User: A proline, right after a cysteine at the head of a helix, marks the site on this bacterial TusA family sulfurtransferase. The starting design is a 73-residue minibinder.

Target: MKTLKMDIRGQVCPSSLLLVLREINRQHRDLIAGHLRMVILTDNRDATGTVPEAVRNMGVDAVVEKVGGYYRITTQQLKH

Starting binder: SPEEEARDRAVALILLLELERLLGGIPAMHGYIERHRRYFEAGQYKRAMAFFDEIVDAYLEWEREEKRRRRNQ

Modelled complex:
Amino acid sequence: MKTLKMDIRGQVCPSSLLLVLREINRQHRDLIAGHLRMVILTDNRDATGTVPEAVRNMGVDAVVEKVGGYYRITTQQLKH
Amino acid sequence: SPEEEARDRAVALILLLELERLLGGIPAMHGYIERHRRYFEAGQYKRAMAFFDEIVDAYLEWEREEKRRRRNQ
């Protein structure tokens, strides 16, 4: 399994969020299959709603963690 | 399969809603958003998803041109 890390801390919307959504869209088959995990670092709370919603709609779960002054969003396969 | 189609529809829908929310105030992007919407309404969800990449490229090009315009005032 591979991990793809995207650090968008300090980047402005909407470009930063669009780039994350594009990458999720490009990787959706590997995310669903469990071949890829994505880790997104962001200081934008908007992403903590949008990104998990997008991956959950394709059948992939996401965990959001507040880490000091920013957020870490990690994708994971849904359990049975 | 029905399950795959349902997933594709859900993804295409969230992408459309985010495009409208994030880019709907930019007139240059309206035609791109409308085309994504047309694919979605026609049930062509994979085409909508594939077109999303083109929309992001178009936005990034627009953003680059906007920055150049501001510098050259």

How does the binder sit?

Model: Its first and third helices lie against a helical surface running from target P14 to target R29 and M58. All structures and outcomes here come from computation, not experiment. Each variant is built on the best design so far, the reference, and substitutions always name binder residues.

User: Binder I14 packs against target E53 and A54, and binder F52 against target L21 and R22. How does I14V/F52Y alter the predicted interaction?

Model: It is enhanced, and this variant becomes the reference. The valine meets target A54, N57 and M58. The tyrosine keeps the ring's contacts and hydrogen-bonds to the backbone of target L18. Either substitution could be responsible.

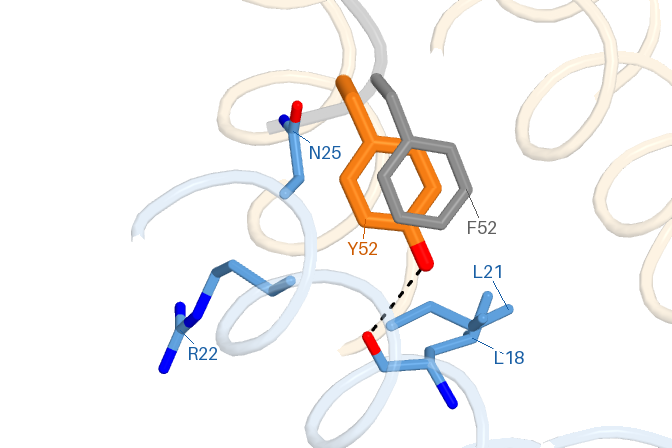
F52Y beside target L18, L21 and R22, with the old side chain gray, the new one orange and target residues blue. Dashes in these pictures mark polar contacts in a single prediction; the text goes by what most predictions agree on, which may be fewer bonds.

User: Binder R7 rests on target I32, and binder L15 on target N25. Is R7Y/L15H predicted to hold the target more firmly?

Model: No, far less firmly. The tyrosine moves to target M58 and G59, while the histidine stays on N25. Binder R21 loses its hydrogen bond to target T50, so the rings may disturb the helix's seating.

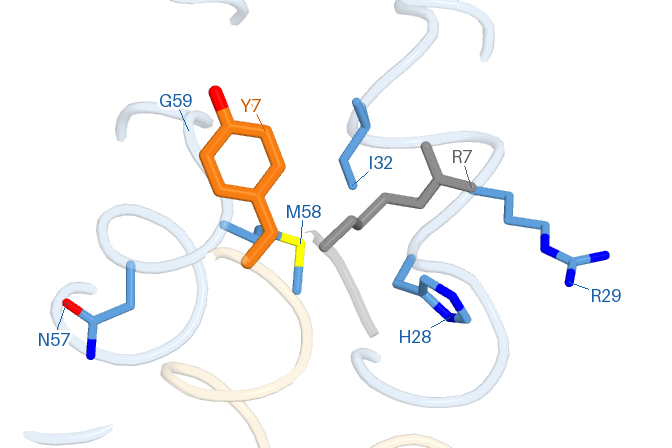
R7Y with target I32, M58 and G59.

User: Binder L22 touches target P14, L17 and L18, and binder V56 touches target R22. Is L22W/V56Q a predicted gain-of-binding variant?

Model: No, it loses heavily. The tryptophan trades target L18 for D46, and binder R21 loses its links to target D46 and T50. The glutamine adds target L18 and L19. Excess bulk or polarity against these leucines could explain the loss.

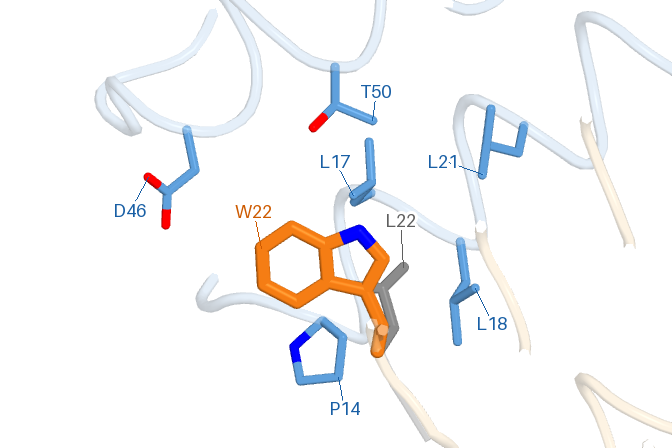
L22W among target P14, L17, L18 and D46.

User: Binder Y52 bonds to target L18 and covers L21 and R22, while binder L60 grazes target S15 and L19. Is predicted binding lost with Y52L/L60V?

Model: Yes, it declines. The new leucine touches target R22 and N25, and the valine has no lasting contact. Losing the ring and its hydrogen bond is a plausible cause, though not an isolated one.

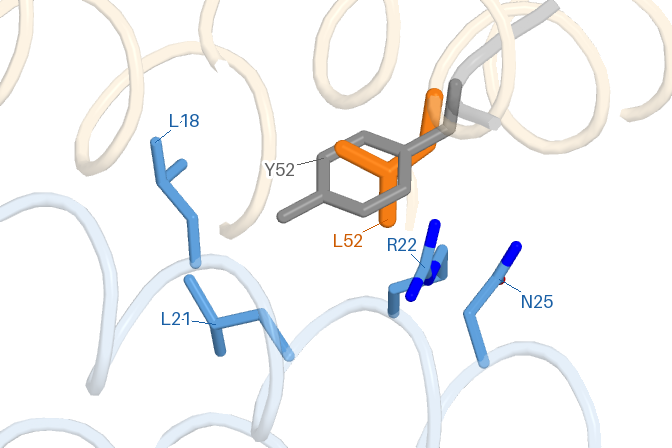
Y52L with target L18, L21, R22 and N25.

User: Binder L23 sits on target P14 and L18. True or false: with L23F, the modelled binder no longer binds as well.

Model: True, it binds far less well. The phenylalanine keeps only target L18, and binder R21 loses its salt bridge to target D46. The ring is probably too bulky here.

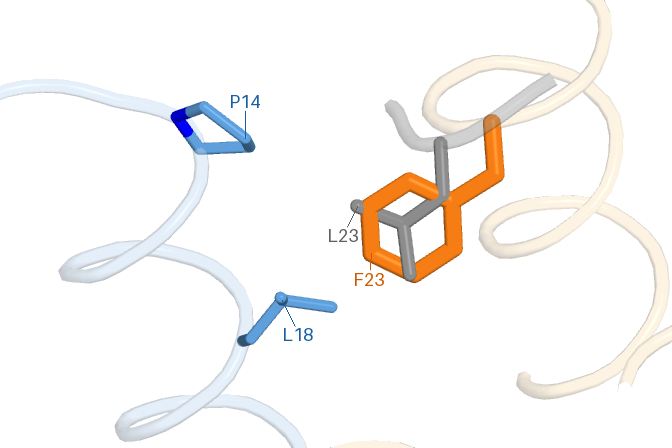
L23F beside target P14 and L18.

User: Binder E4 forms a salt bridge with target R29, and binder L19 brushes target L18. Might E4M/L19Y be expected to bind more poorly?

Model: Yes, much more poorly. The methionine only skims target R29, and the tyrosine finds no steady partner. The missing charge pair may contribute, but the contacts hardly explain so large a drop.

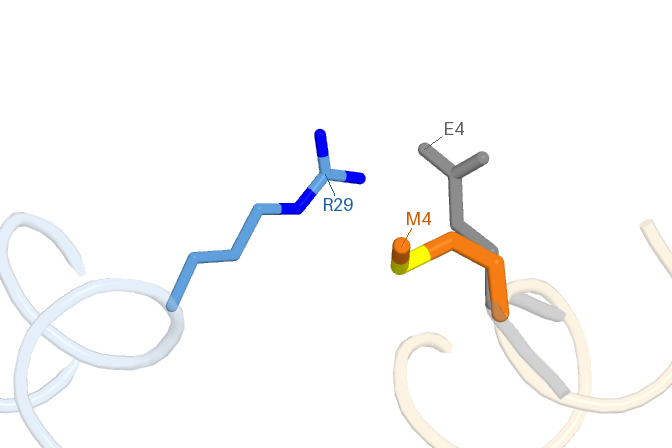
E4M near target R29.

User: Binder E18 lies against target L21 and T50, and binder Y52 bonds to target L18. What does E18N/Y52Q do to the predicted interaction?

Model: It is greatly diminished. The asparagine keeps only target L21. The glutamine touches target R22 and hydrogen-bonds to N25, but leaves L18 and L21. Both side chains shrink, probably leaving this hydrophobic patch poorly covered.

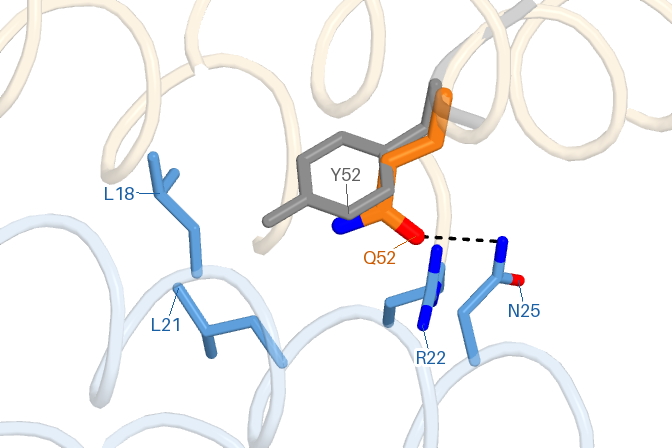
Y52Q with target L18, L21, R22 and N25.

User: Binder V11 packs against target H28 and M58. Does V11T give a firmer predicted hold?

Model: No, a weaker one. The threonine retains only target M58, and binder R7 leaves target I32. Threonine resembles valine in shape, so its hydroxyl probably suits this spot less than a methyl does.

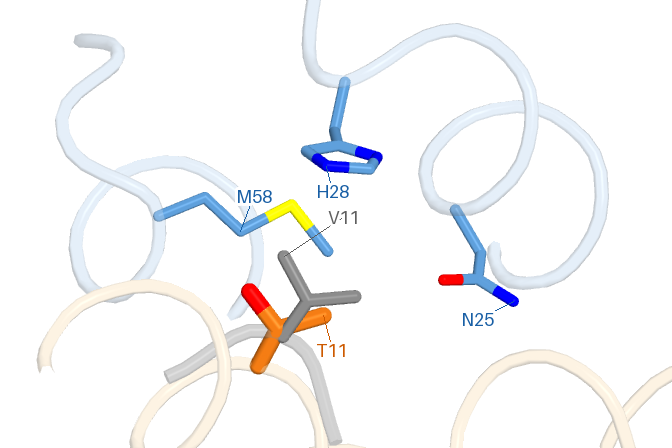
V11T with target H28 and M58.

User: Binder A10 makes only light contact with target N57 and M58. Should A10E count as a predicted gain?

Model: No, it is about neutral and is not kept. The glutamate merely grazes target N57, suggesting an edge position with room for a charge.

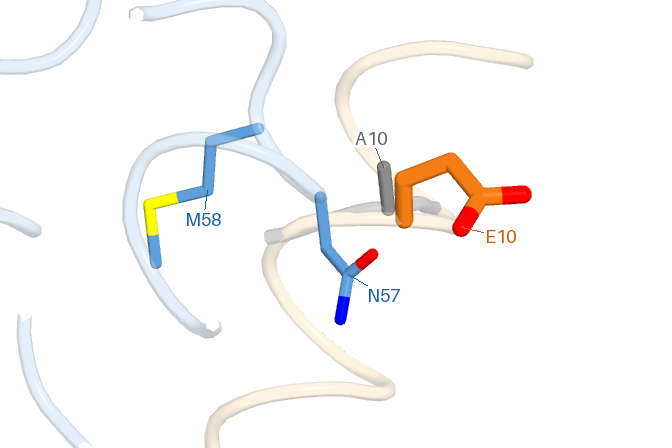
A10E near target N57 and M58.

User: Binder K46 is close to the like-charged target R29, and binder Y59 covers target P14, S15 and L18. Does K46E/Y59R lose binding in the model?

Model: Yes, binding declines. The glutamate gains a salt bridge to target R29, but the arginine drops target S15, and binder L23 leaves target P14. Poorer packing around the proline may outweigh the new charge pair.

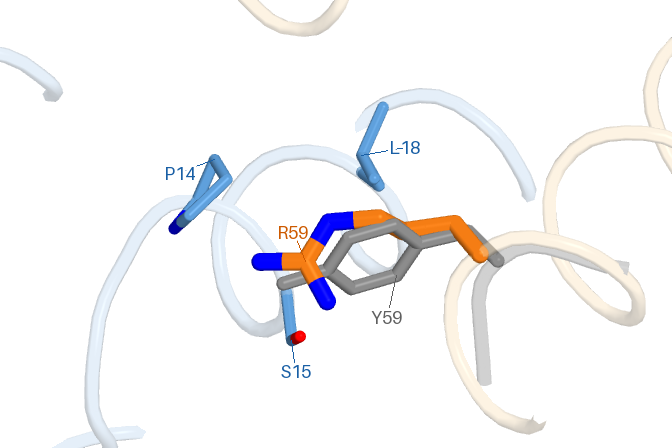
Y59R beside target P14, S15 and L18.

User: Binder E18 touches target L21 and T50. True or false: E18Y is predicted to bind less well than the reference.

Model: False; it should bind better, and becomes the reference. The tyrosine keeps both contacts, adds target A54 and hydrogen-bonds to target E53. Binder R21 switches from target D46 and T50 to a salt bridge with that E53. The ring likely fills the space better, while removing a negative charge near an acidic residue.

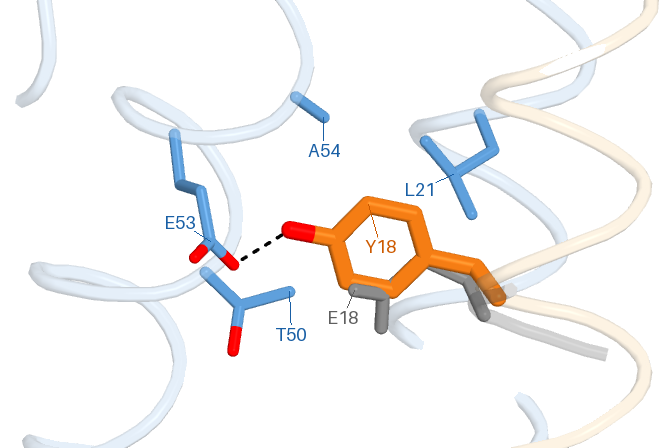
E18Y among target L21, T50, E53 and A54.

User: Binder L15 leans on target N25, and binder K46 faces target R29. Would you expect poorer binding from L15T/K46R?

Model: Yes, poorer binding is expected. The threonine still touches target N25, and the arginine preserves the like-charge pairing. The contacts offer no clear explanation.

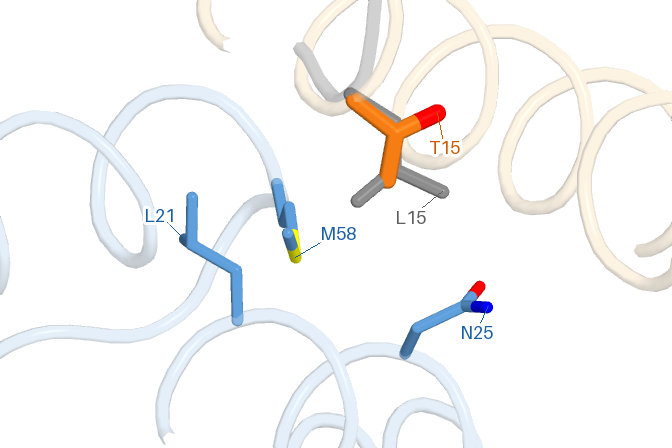
L15T with target L21, N25 and M58.

User: Binder R7 contacts target I32. How does R7V change the modelled interaction?

Model: It is essentially unaltered, so the reference stands. The valine also reaches target I32, and binder D8 gains a salt bridge to target R29. The arginine's charge appears dispensable.

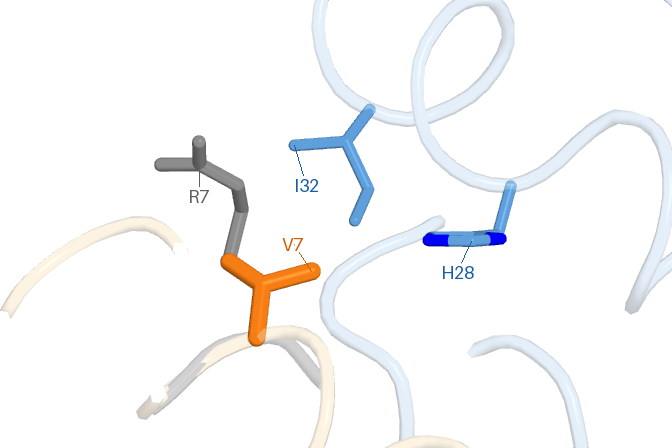
R7V near target H28 and I32.

User: Binder D53 packs against target R22 and pairs with target R26. Is the target held more firmly with D53E, by prediction?

Model: No, about as firmly, and the aspartate stays. The glutamate keeps both contacts, although binder D57 loses its salt bridge to target R22. Either acid seems to suit these arginines.

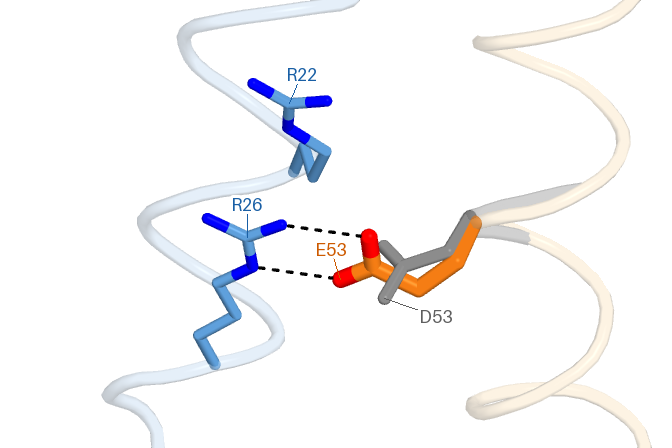
D53E with target R22 and R26.

User: Binder K46 still has target R29 nearby. Is K46Q expected to gain binding?

Model: No, it is roughly neutral, and the lysine stays. The glutamine scarcely reaches target R29, so the repulsion it removes was probably minor.

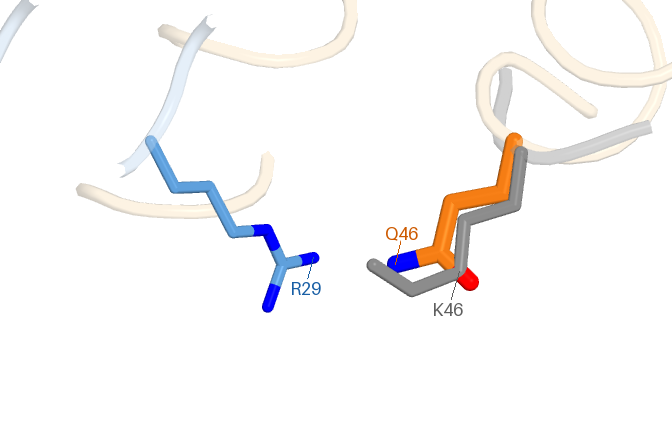
K46Q near target R29.

User: Binder L23 lies on target P14 and L18. Does L23I cost any predicted binding?

Model: No, binding is about preserved, and the reference is unchanged. The isoleucine holds only target P14. Given the phenylalanine result, modest size and contact with the proline seem to matter most.

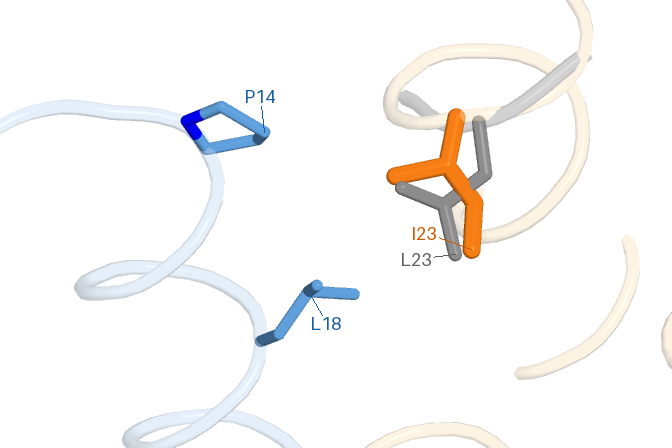
L23I beside target P14 and L18.

User: Binder Y18 covers target L21, T50 and A54 and bonds to target E53. True or false: Y18K weakens predicted binding.

Model: True. The lysine keeps target L21 and T50 and forms a salt bridge with E53, but gives up A54. Binder R21 loses its own bridge to that glutamate, and binder L22 leaves target L18. Opposite charge apparently cannot replace the ring's packing.

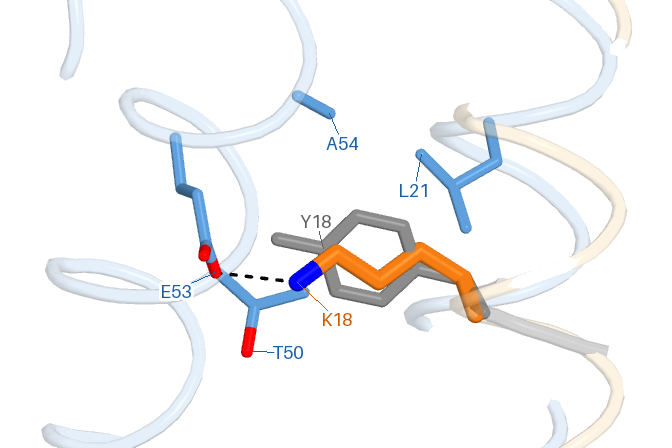
Y18K among target L21, T50, E53 and A54.

User: Which design is best overall?

Model: I14V/E18Y/F52Y, which is predicted to bind far better than the start.

Final binder: SPEEEARDRAVALVLLLYLERLLGGIPAMHGYIERHRRYFEAGQYKRAMAFYDEIVDAYLEWEREEKRRRRNQ

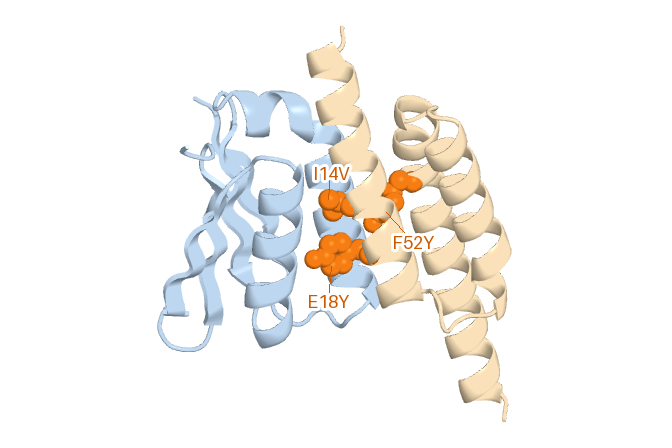
The final complex, with the target pale blue, the binder pale orange and side chains that differ from the start as orange spheres.

User: What does this target want from a binder?

Model: The predictions favor tyrosines at binder positions 18 and 52, both packing against target L21, with hydrogen bonds to target E53 and the L18 backbone respectively. Around target P14 and L18, they favor leucine at binder 22, leucine or isoleucine at 23, and tyrosine at 59. Valines at binder 11 and 14 cover target M58. Binder acids at 4, 53 and 57 meet target R29, R26 and R22, while binder R21 pairs with target E53. Support for 4, 14, 22, 52 and 59 comes from paired substitutions, so it is less certain, and 21 and 57 are untested.

Binder positions 7, 10 and 46 each tolerate some change. The predictions argue against a ring at 23, a hydroxyl at 11 and lysine at 18, and more tentatively against extra bulk at 22 or losing the rings at 52 and 59.